# Shaping a nanobody against ribosomal protein uL14

The target is large ribosomal subunit protein uL14 from Elusimicrobium minutum: MIQLRSIINVADNSGARKVQCFKVRGGHHRDIATLGDVIMCSVRDAIPTSSIKKGDVVRAVVVRVAREKRRKDGSYIRFDENAVCIINENGEPKGTRVFGPIARELRDKNFLKIISLAPEVI

The starting binder is a nanobody: QLQLVESGGGLVQAGGSLRLSCTASGSADVMGWFRQGPGKEREFVAVIDVDNGDTYYVDSVKGRFTISRDNAKNTLYLQMNSLKSEDTAVYYCAAFVFIGPLLYDYWGKGTRVTVSS

The site spans target strands carrying Phe22, Lys23, Val38, Met40, Val57 and Arg59, and loops carrying Leu4, Val24, Arg25, Glu89, Asn90 and Phe111. Numbering runs sequentially along each chain, without an antibody scheme.

Nothing here has been measured in a lab: the structures and every change in binding are computed. Each trial makes one swap in the current lead, the best design so far.

## Around target Lys23 and Arg25

What does p.Asp29Glu do in the binder's first variable loop, CDR1? It is predicted to diminish binding. Asp29 only grazes target Lys23, whereas the longer glutamate forms a salt bridge with it. Elsewhere, binder Val47 trades target Phe22 for Val57, and binder Tyr56 gains packing. These contacts don't explain the decline, but they show that a new salt bridge is no guarantee of progress.

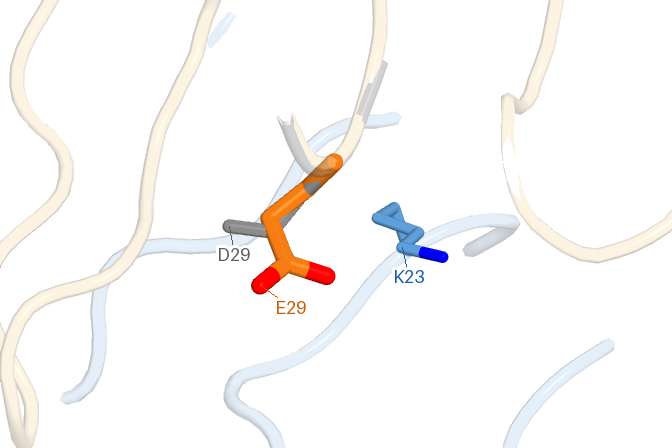
The p.Asp29Glu swap beside target Lys23, with the old side chain in gray, the new one in orange and the target in blue. The close-ups each come from a single predicted structure, whose polar contacts are dashed; some don't hold up in repeat predictions, and the text doesn't count them.

How does p.Ile99Ser fare in the third variable loop, CDR3? The result is a poorer predicted binder. Neither side chain keeps a lasting contact with the target, so the cause is unclear. Bulky, branched isoleucine may help hold the loop in shape.

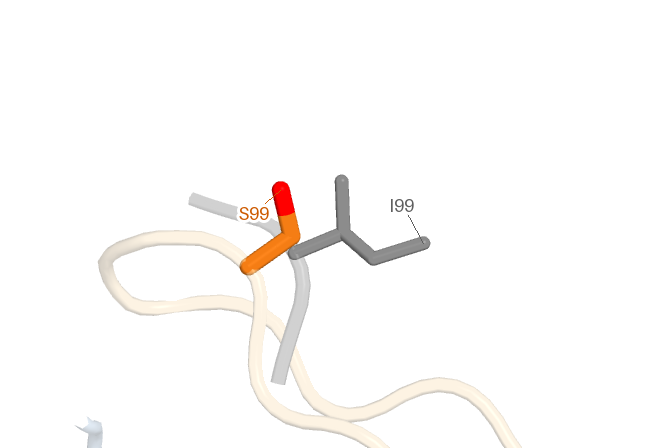
The p.Ile99Ser swap, with no target residue near enough to draw.

What follows from p.Asp49Glu, in CDR2? Predicted binding falls sharply. Asp49 lies against target Lys23 and forms a salt bridge with it, but with glutamate the nanobody cannot be placed reliably. Since the charge is unchanged, this pairing probably depends on the shorter side chain.

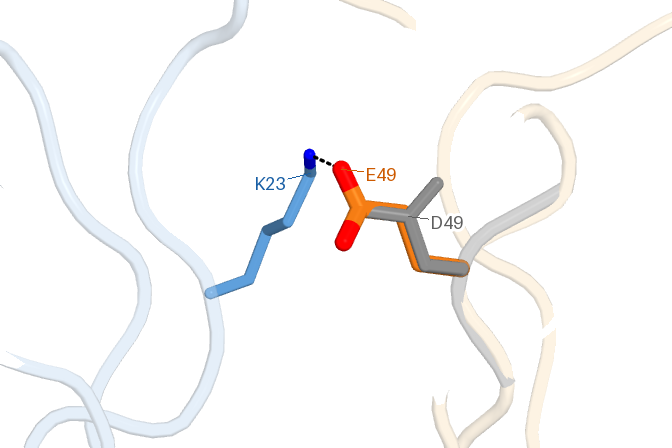
The p.Asp49Glu swap near target Lys23, with the old binder laid onto the new pose.

And p.Val30Tyr, back in CDR1? It makes a far poorer predicted binder. Val30 nestles among target Phe22, Lys23 and Met40, while the tyrosine variant yields no trustworthy bound arrangement. A space that suits valine is probably too tight for an aromatic ring.

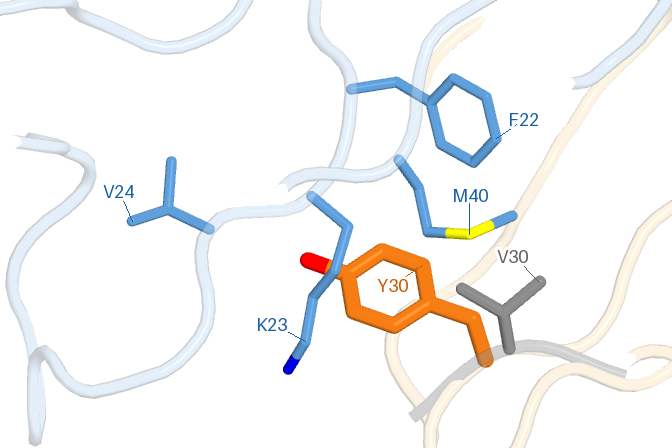
The p.Val30Tyr swap among target Phe22, Lys23, Val24 and Met40.

Does p.Gly100Glu, in CDR3, make a difference? Predicted binding stays about the same. Glycine's backbone hydrogen bond to target Arg25 gives way to a salt bridge with that residue. The two may be of similar worth, and the current lead keeps its glycine.

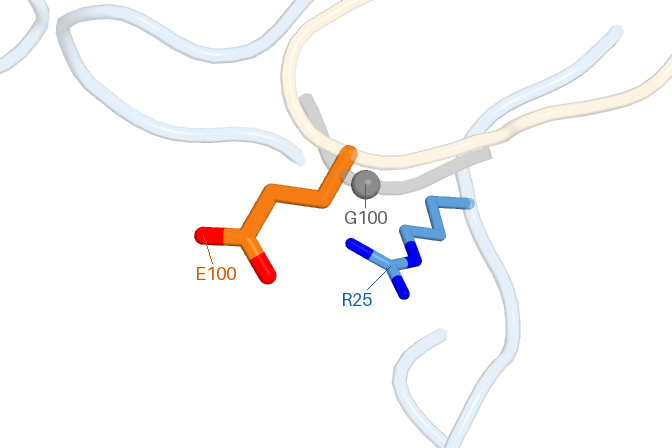
The p.Gly100Glu swap near target Arg25, with the old binder overlaid on the new pose.

## The hydrophobic patch at target Phe22

What happens with p.Val47Trp, just ahead of CDR2? This swap is expected to diminish binding. Valine touches target Phe22, and tryptophan extends to Met40 and Val57 as well. Among other shifts, however, binder Phe44 loses its hold on target Val57. The large ring may gain its contacts by unsettling a neighbor's.

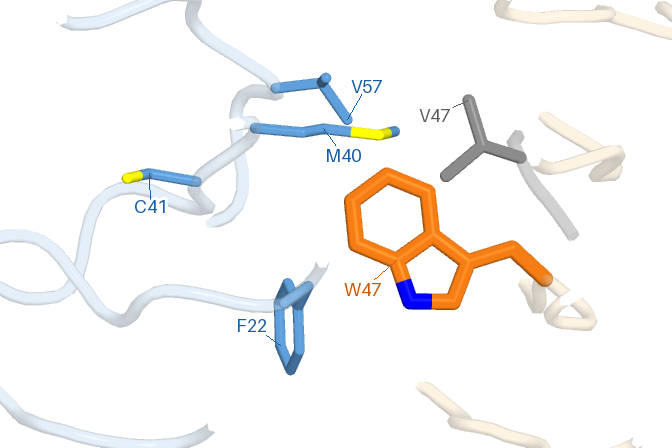
The p.Val47Trp swap with target Phe22, Met40, Cys41 and Val57.

## CDR3 at target Arg59 and Glu89

How does the design respond to p.Asp105Ser? It becomes a far better predicted binder, and this variant is now the current lead. Asp105, at the end of CDR3, forms a salt bridge with target Arg59 but also sits close to negatively charged target Glu89. Neutral serine hydrogen-bonds to Glu89 instead. Relief from that repulsion seems to outweigh the lost bridge, which is why a charge should be judged against all its neighbors.

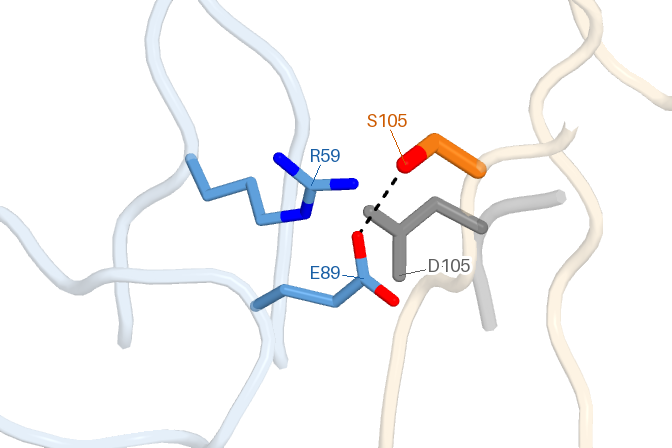
The p.Asp105Ser swap with target Arg59 and Glu89.

What about p.Leu103Trp, two positions earlier? Modelled binding drops steeply. In the current lead, Leu103 rests on target Met40 and Arg59 and makes a backbone hydrogen bond to Arg59. With tryptophan, no convincing complex emerges, suggesting that the ring is too large for this spot.

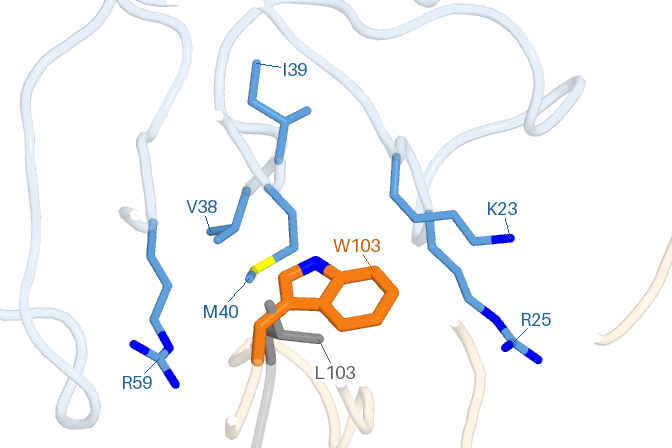
The p.Leu103Trp swap amid target residues including Val38, Met40 and Arg59.

Where does p.Tyr104Lys take the design? It is predicted to boost binding and joins Ser105 in the current lead. Tyrosine leans on target Glu89, whereas lysine hydrogen-bonds to target Asn90, and binder Phe98 picks up target Lys23. A positive charge may also suit the surroundings of Glu89, although no salt bridge appears.

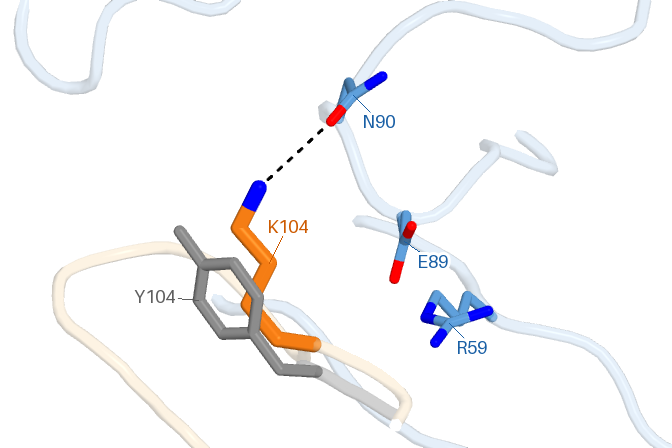
The p.Tyr104Lys swap with target Arg59, Glu89 and Asn90.

## The target's N-terminal end

What comes of p.Asp54Tyr, in CDR2? A slightly better predicted binder results, and the swap is carried forward. A salt bridge to target Arg5 is replaced by packing against target Leu4. Covering a hydrophobic side chain may be worth a little more here than a charge pair that competes with water.

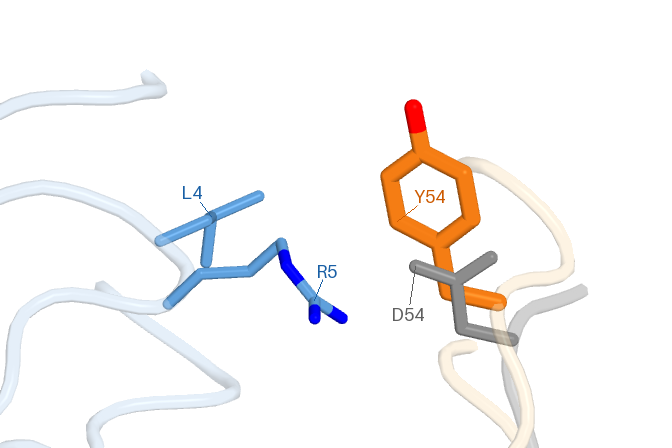
The p.Asp54Tyr swap beside target Leu4 and Arg5.

## CDR3 and the target's loops

Does p.Leu102His change the picture? It is predicted to diminish binding. Leu102 contacts target Asn90 and Phe111, but histidine keeps only Asn90. Binder Lys104 also loses its hydrogen bond to Asn90, and binder Phe96 leaves target Arg59. The more polar ring appears to be a weaker partner for Phe111.

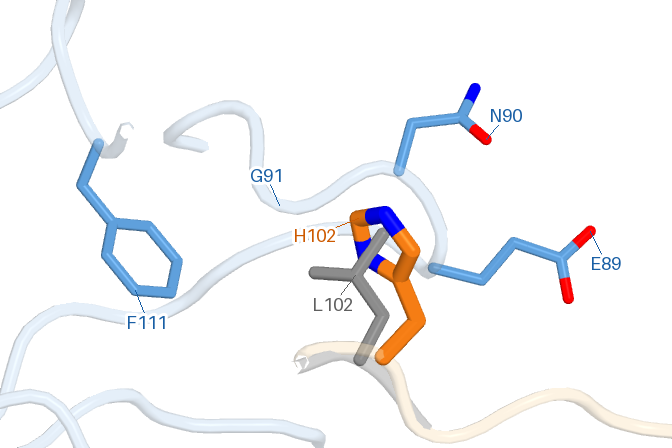
The p.Leu102His swap with target Glu89, Asn90, Gly91 and Phe111.

And p.Leu102Asp, at the same position? This is a much poorer predicted binder. Aspartate holds neither of leucine's contacts, the nanobody shifts on the target, and binder Gly100 loses its hydrogen bond to target Arg25. Together with the histidine trial, this suggests that the position needs a hydrophobic side chain.

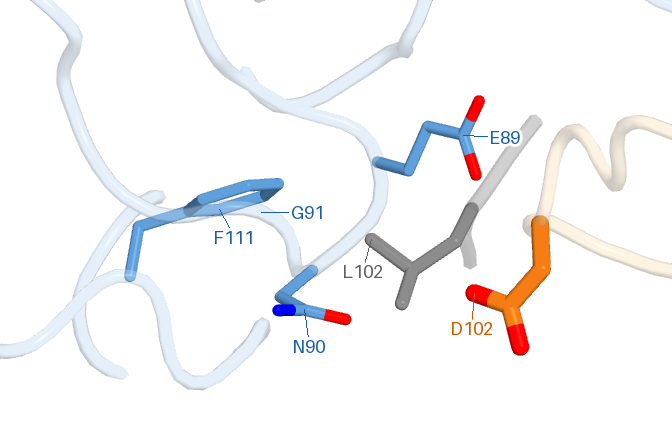
The p.Leu102Asp swap, shown with target Glu89, Asn90, Gly91 and Phe111.

How does p.Gly100Glu behave now that Tyr54, Lys104 and Ser105 are in the binder? Predicted binding is essentially unchanged, so glycine stays. In place of the backbone hydrogen bond, glutamate forms salt bridges with target Arg25 and Lys109, while binder Lys104 loses its bond to target Asn90. Gains and losses plausibly cancel.

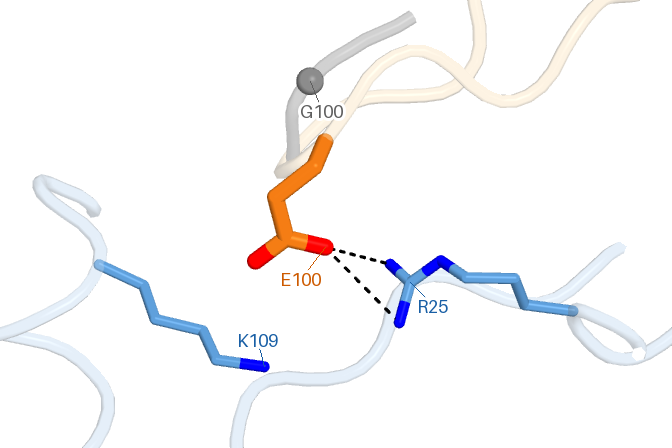
The p.Gly100Glu swap with target Arg25 and Lys109.

## Beside target Phe22 and Ser42

What is the effect of p.Tyr56Met, at the edge of CDR2? Computed binding holds roughly level, and the swap is not kept. Tyr56 touches target Phe22 in the starting design but has no stable partner in the current lead. Methionine reaches target Phe22 and Ser42, and nearby residues gain contacts too. Meanwhile, binder Phe96 loses target Arg59 and binder Leu102 loses target Phe111, which may offset the benefit.

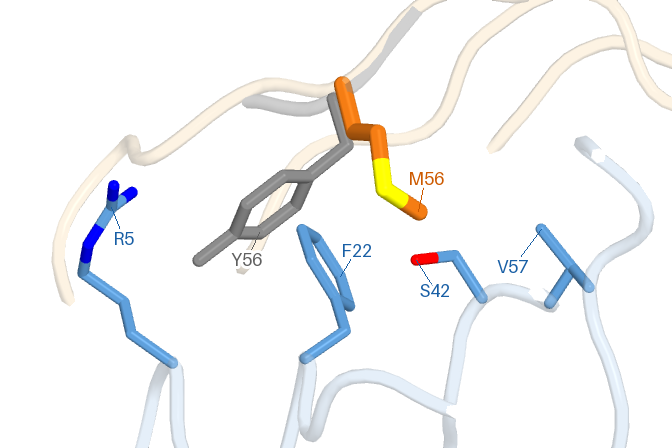
The p.Tyr56Met swap with target Arg5, Phe22, Ser42 and Val57.

## The interface as a whole

The best design carries p.Asp54Tyr/p.Tyr104Lys/p.Asp105Ser. It is a far better predicted binder than the starting nanobody, and its interface is modelled with confidence.

Its sequence is: QLQLVESGGGLVQAGGSLRLSCTASGSADVMGWFRQGPGKEREFVAVIDVDNGYTYYVDSVKGRFTISRDNAKNTLYLQMNSLKSEDTAVYYCAAFVFIGPLLKSYWGKGTRVTVSS

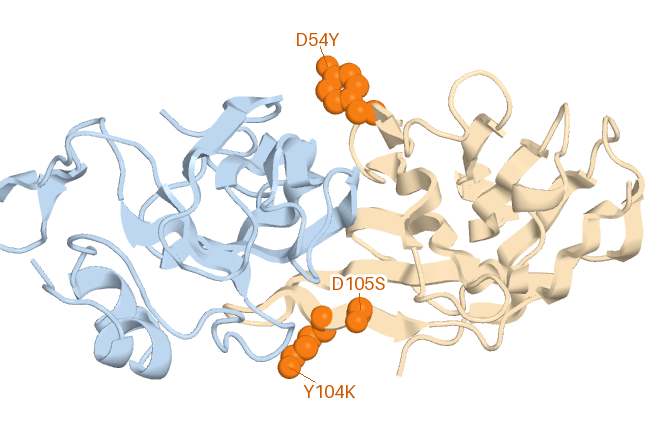
The whole final complex, with the target in pale blue, the binder in pale orange and the side chains that differ from the start as orange spheres.

The predictions favor a closely fitted hydrophobic surface over the target's strands. Binder Val30, Phe96 and Leu103 cover target Met40, Val47 meets target Phe22, Phe44 meets target Val57, and Phe98 lies along target Lys23 to Arg25. Target Lys23 pairs with binder Asp49 and Asp51, and at position 49 the short acid is strongly preferred to the longer one.

At the target's loops, they favor a small, neutral hydrogen-bonding residue at binder position 105, where serine ends up bonded to both target Arg59 and Glu89. They also favor lysine at 104 toward target Asn90, hydrophobic leucine at 102 against target Phe111 and, more mildly, tyrosine at 54 against target Leu4. Binder Ile99 is worth keeping even without a steady contact.

The predictions argue against a negative charge beside target Glu89, large aromatic rings at binder positions 30, 47 and 103, polar residues at 102, and lengthening the acids at 29 and 49. Extra contacts alone, such as those of Glu100 or Met56, bring no clear predicted gain.